The site on AF_1993, an uncharacterized protein from Archaeoglobus fulgidus, asks a binder for two kinds of chemistry. An exposed strand edge offers backbone groups that need hydrogen-bond partners, while a nearby tyrosine-rich helix presents aromatic rings tipped with polar hydroxyls.

Target sequence: NYYYEANYDKELVAYDEGVFNDRVHFTSELLGPGTYRIIAGGTGIVEDIEIIDRSGNVVAKHEDTTNLLYGSSNSFVVRVNYAPPNPGEEYEATIEIYRYVEK

Starting minibinder, 93 residues: SKVRITIKIEADSPEEAKKLLEEIFKFALELARKLGITVRYRIKIEDGTIEIEIFVEAEDPEVAREFAKKIEQLAREIADQMGVKVEITIEVE

Predicted complex (target, then binder):
Amino acid sequence: NYYYEANYDKELVAYDEGVFNDRVHFTSELLGPGTYRIIAGGTGIVEDIEIIDRSGNVVAKHEDTTNLLYGSSNSFVVRVNYAPPNPGEEYEATIEIYRYVEK
Amino acid sequence: SKVRITIKIEADSPEEAKKLLEEIFKFALELARKLGITVRYRIKIEDGTIEIEIFVEAEDPEVAREFAKKIEQLAREIADQMGVKVEITIEVE
Repeated sequence: NYYYEANYDKELVAYDEGVFNDRVHFTSELLGPGTYRIIAGGTGIVEDIEIIDRSGNVVAKHEDTTNLLYGSSNSFVVRVNYAPPNPGEEYEATIEIYRYVEK
Repeated sequence: SKVRITIKIEADSPEEAKKLLEEIFKFALELARKLGITVRYRIKIEDGTIEIEIFVEAEDPEVAREFAKKIEQLAREIADQMGVKVEITIEVE
């Protein structure tokens, strides 16, 4: 964390937010090669953050964090899956994706 | 063929971590481009340690293994020069 905060600028490349009462997902545009920070938030449950390759295959699934530092030498898509904290309960979901660029 | 390289770095300062990461990534990305393979990575930072998981996929298993060996060799050489502790694991999937 401190390495990328101290040595690289961040560029916001995706942001979204909404209020929901059912399962939803956010799917990014195709992201180019590079290092990204993916922050999933809100008042709902973040079930996982998935990495999808250009062919549509899920190549990674991260269930252990809502603040993922990830990168690739090729293009990929990020998909974040959200669920209500209780069935039918209204919740807020947010997503921020930053691309790291060298200072 | 799929290979996972895990490098756990025990760094005392941001400058040490930066130097090791930059050398490893620069070499890895350059080699991957020359070999035409895709690399993906995840960086975890917990309690003063940095863990890098590098995921390599190549059609030829020997290419993937050779890539992993070269990354390990470089990481160990730089870590030794810097006096930084590393733990490296290579898993073939």

Every structure here is computed, and each shift in binding reflects how a structure prediction model rates that variant's interface, with nothing measured.

At the start, the binder's second strand pairs with the exposed edge, the backbones of V39, Y41 and I43 bonding to target S73, G71 and L69. R42 forms a salt bridge with target D64, and K18 and L21 on the first helix rest against target Y3. Target residues are always labelled as such, and all others belong to the binder. Each candidate is built from the incumbent, the best design so far, and compared with it.

## Candidate 1: L21Y and R42Q

With L21Y and R42Q, predicted binding is weaker. On the second strand, glutamine keeps the hydrogen bond to target H62 but, being neutral, cannot keep the salt bridge to target D64. On the helix, the larger Y21 meets target L69 instead of Y3, and the binder shifts. Either the lost charge or the added bulk could be responsible. Neither change is kept.

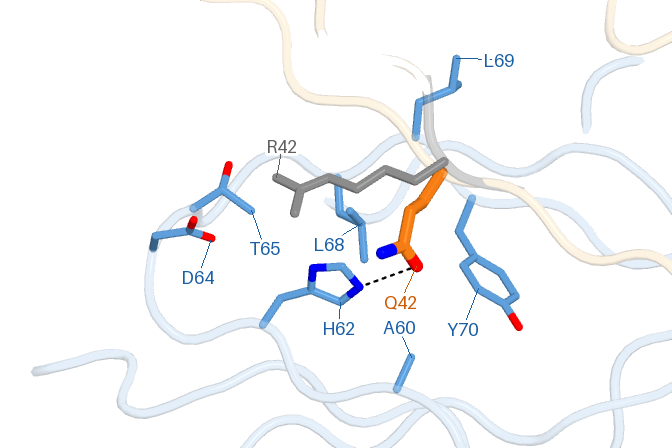
R42Q near target H62, D64 and Y70, with the old side chain gray, the new one orange and target residues blue. The close-ups each come from a single predicted structure, whose polar contacts are dashed; the text goes by what most predictions agree on, which may be fewer bonds.

## Candidate 2: F25L and T38Y

F25L and T38Y give a slight predicted gain. The smaller leucine withdraws the helix's faint contact with target Y4. On the second strand, tyrosine lies against target N74, which threonine only grazes. That added surface may help, though its effect cannot be separated from that of F25L. Both changes carry forward.

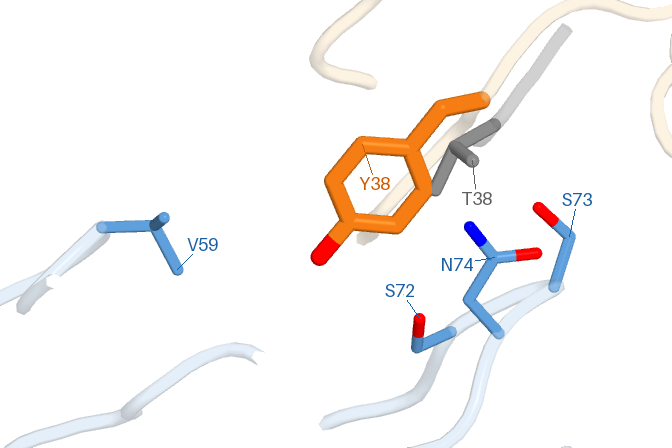
T38Y beside target S72, S73 and N74.

## Candidate 3: E22R and Y38T

E22R with Y38T is predicted to strengthen binding. The restored threonine now hydrogen-bonds to target N74, a natural pairing of hydroxyl and amide. On the helix, arginine gives up glutamate's hydrogen bond and packing with target Y8 and merely brushes target Y3. The threonine therefore seems the likelier benefit, but it is not tested alone. This becomes the incumbent.

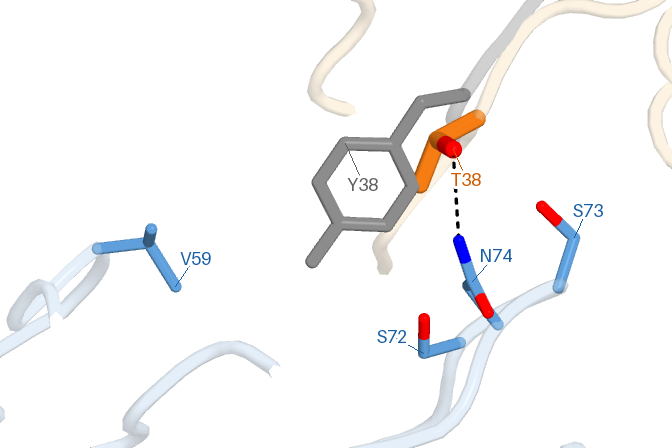
Y38T beside target S72, S73 and N74.

## Candidate 4: R22E and L25M

Predicted binding is slightly improved by R22E and L25M, both on the first helix. Glutamate regains its hydrogen bond to target Y8, plausibly useful because a carboxylate is a good acceptor for a tyrosine hydroxyl. M25 has no lasting contact with the target, whereas leucine skims target Y4. Both changes are kept.

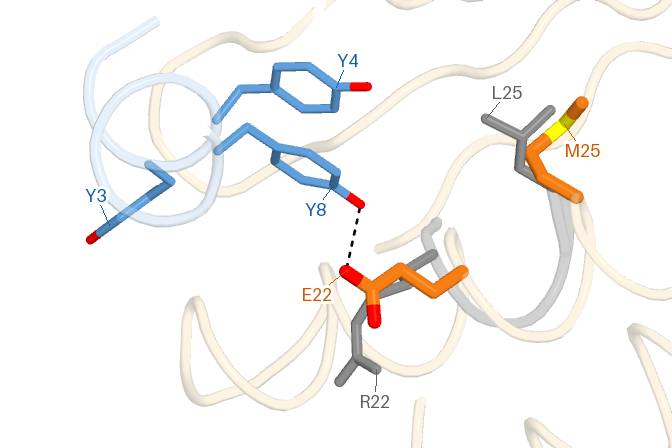
R22E and L25M with target Y3, Y4 and Y8.

## Candidate 5: M25L and E57Y

M25L and E57Y bring a slight predicted loss. Position 25 stays out of contact, and the new tyrosine on the third strand only just reaches target V59. Meanwhile T38 stops packing against target N74, and V39 loses a backbone hydrogen bond to target S72, suggesting that this end of the pairing loosens. The incumbent stands.

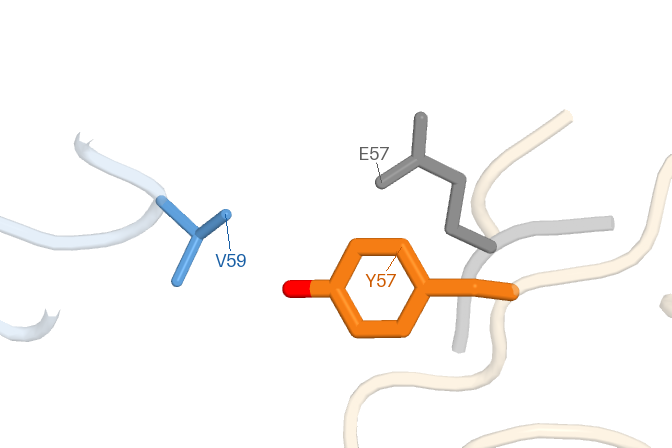
E57Y near target V59.

## Candidate 6: M25L and L29M

Together, M25L and L29M are predicted to boost binding slightly. On the first helix, L29 touches target S73, and the longer, more flexible methionine covers target S72 as well. Position 25 still makes no stable contact. Elsewhere K18 settles against target Y8, while R42 loses its hydrogen bond to target H62. The extra packing may narrowly outweigh that loss, and both changes carry forward.

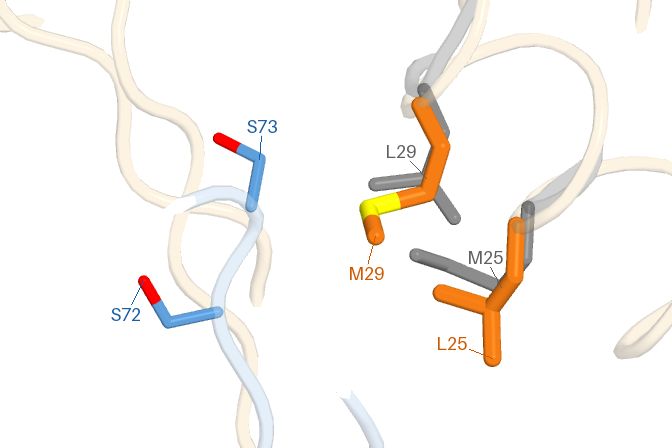
L29M and M25L with target S72 and S73.

## Candidate 7: M29L and T38R

Predicted binding is reduced with M29L and T38R. Arginine still lies against target N74 but lacks threonine's hydrogen bond to it. L29 retains only a glancing contact with target S73, and L21 comes away from target Y4. A long, mobile side chain may be a poor replacement for the short hydroxyl at position 38, although the lost packing could also matter. The candidate is dropped.

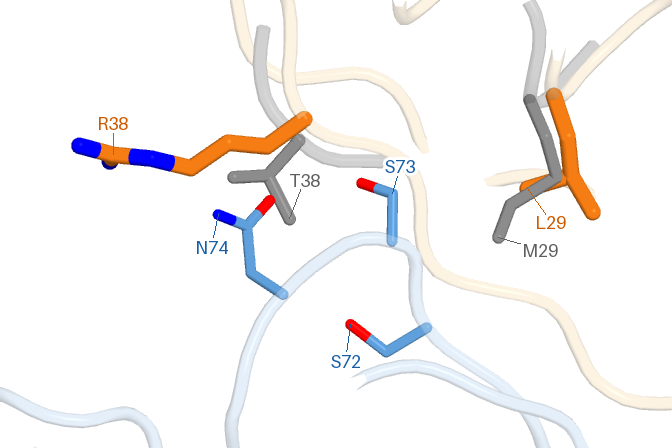
T38R and M29L with target S72, S73 and N74.

## Candidate 8: E22Q and M29L

E22Q and M29L are predicted to weaken binding slightly. Glutamine is about the size of glutamate but a weaker acceptor, and the hydrogen bond and packing with target Y8 fade to a light touch on target N7 and Y8. Leucine keeps target S73 but leaves target S72. Either loss could account for the result, and the incumbent remains.

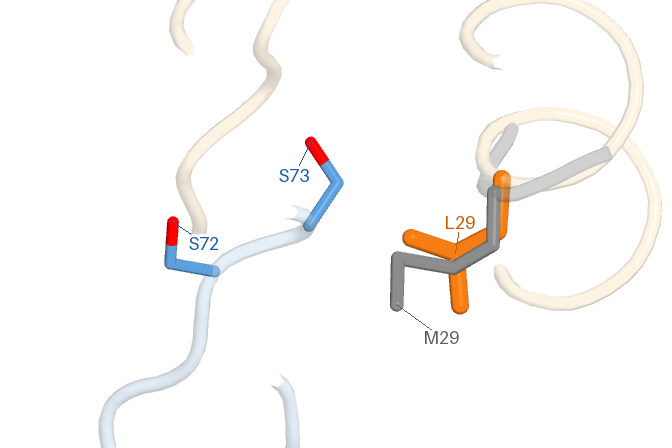
M29L beside target S72 and S73.

## Candidate 9: E22V and Y41M

The pair E22V and Y41M produces a large predicted loss. At the centre of the paired strand, methionine preserves the backbone bond to target G71 but loses tyrosine's hydrogen bond to target T35 and its packing against target T35, G71 and S72. V22 cannot replace the hydrogen bond to target Y8 and meets target Y2 and Y4 as the binder moves. Removing polar anchors from both helix and strand probably lets it slip. Both changes are discarded.

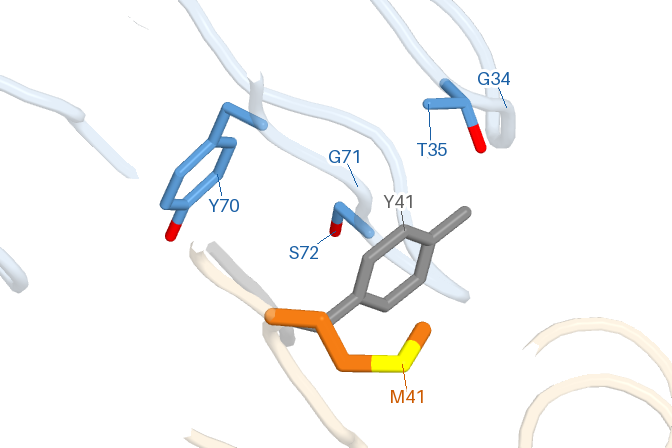
Y41M among target G34, T35, G71 and S72.

## Candidate 10: M29L and F55M

M29L and F55M leave predicted binding essentially unchanged. L29 only grazes target S73, and M55, on the third strand, gains a marginal contact with target Y70. Along the helix, E22 loses its hydrogen bond to target Y8, while E15 gains one to target Y2 and K18 one to the backbone of target Y3. These exchanges may cancel out. The incumbent stays.

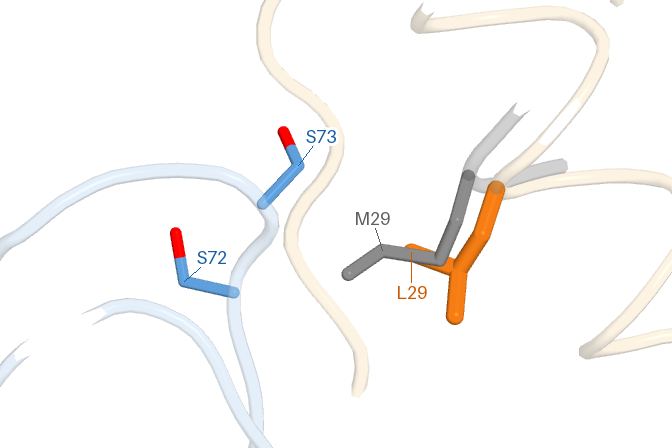
M29L with target S72 and S73.

## Candidate 11: M29L, D47N and T49K

With M29L, D47N and T49K, predicted binding is about the same. L29 holds target S73 but not target S72. Position 47, in a loop, and position 49, on the third strand, have no stable target contact before or after, which may be why the move toward positive charge is tolerated. None of these changes is kept.

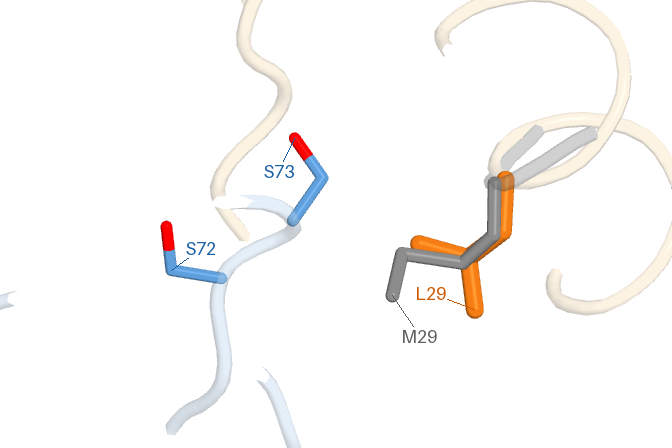
M29L next to target S72 and S73.

## Candidate 12: M29L and I54L

Predicted binding is slightly stronger with M29L and I54L. Leucine again rests on target S73 without reaching target S72, and position 54 on the third strand stays clear of the target in either form. The contacts do not explain the gain. This candidate becomes the incumbent.

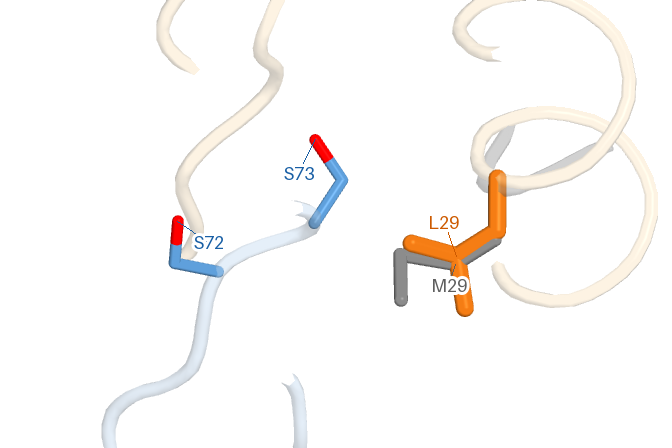
M29L alongside target S72 and S73.

## Candidate 13: A11G, A17L and L54I

A11G, A17L and L54I are predicted to diminish binding. On the helix, L17 gains only a faint contact with target Y3, while loop position 11 and position 54 remain off the interface. I45 picks up target Y3, but T38 loses its hydrogen bond to target N74. Glycine might loosen the loop, or leucine crowd the fold, but no single cause is isolated. The incumbent holds.

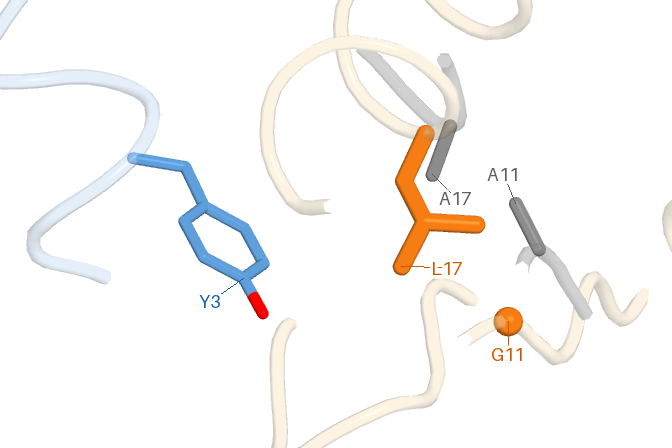
A17L and A11G with target Y3.

## Candidate 14: L54I and E57Q

L54I and E57Q yield no appreciable predicted gain or loss. Neither third-strand position engages the target before or after. P14 now meets target Y2, and I43 meets target Y4, without evident benefit. The result suggests that any preference for leucine at position 54 is small. The incumbent keeps L54 and E57.

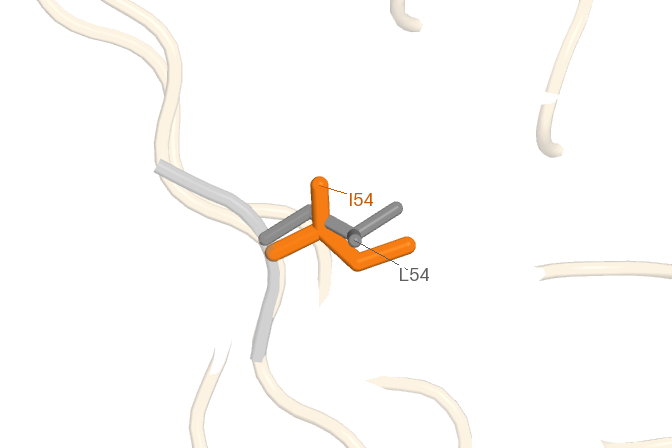
L54I, with no target residue near enough to be drawn.

## Candidate 15: K18F, V39I and I50F

Predicted binding is improved by K18F, V39I and I50F. On the helix, F18 keeps lysine's contacts with target Y3 and N7 and trades target Y8 for target Y4. F50 reaches target Y3 from the third strand, where isoleucine has no stable contact. I39 preserves the strand pairing and adds a backbone hydrogen bond to target S72.

Nearby, E22, I43 and I45 gain packing against target Y8, Y4 and Y3 respectively, though L21 leaves target Y4. The new rings plausibly enclose the target's tyrosines more fully, but the credit belongs to the three changes jointly. All are kept.

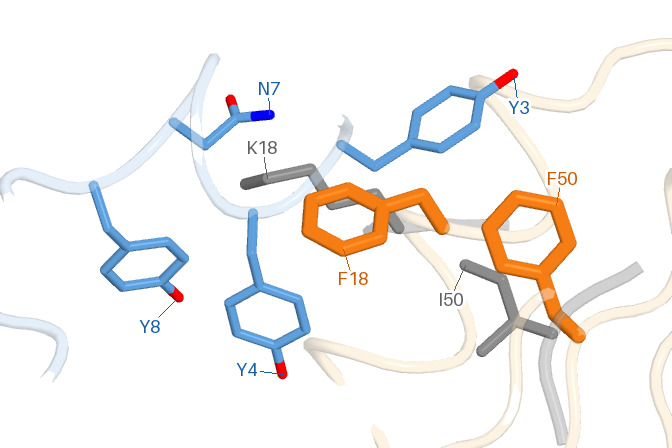
K18F and I50F with target Y3, Y4, N7 and Y8.

## The resulting design

Candidate 15 is the best overall, with predicted binding far stronger than at the start. Its net changes are K18F, F25L, V39I, I50F and I54L.

Final sequence: SKVRITIKIEADSPEEAFKLLEEILKFALELARKLGITIRYRIKIEDGTFEIELFVEAEDPEVAREFAKKIEQLAREIADQMGVKVEITIEVE

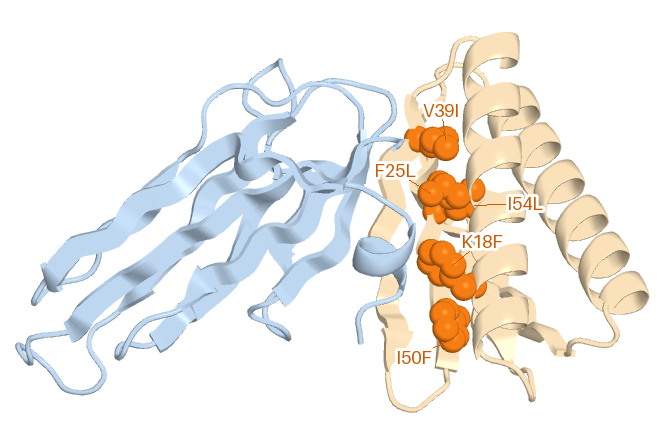
The final complex, with the target pale blue, the binder pale orange and side chains that differ from the start as orange spheres.

## What this target wants

The predictions favor a binder strand whose backbone at positions 39, 41 and 43 pairs with target S73, G71 and L69. Its side chains secure that pairing: threonine at 38 near target N74, arginine at 40 against target V59 and Y70, tyrosine at 41 bonding to target G34 and T35, and a positive charge at 42 for target D64.

Around the target's tyrosine-rich helix, they favor aromatic rings at 18 and 50, nonpolar support from P14, I43 and I45, and, more modestly, glutamate at 22 for target Y8. Either leucine or methionine serves at 29.

The combination most clearly disfavored is valine at 22 with methionine at 41. The predictions also argue against a neutral 42 with a bulky 21, arginine at 38, and glycine at 11 with leucine at 17, although each of these changes is judged only in company with others.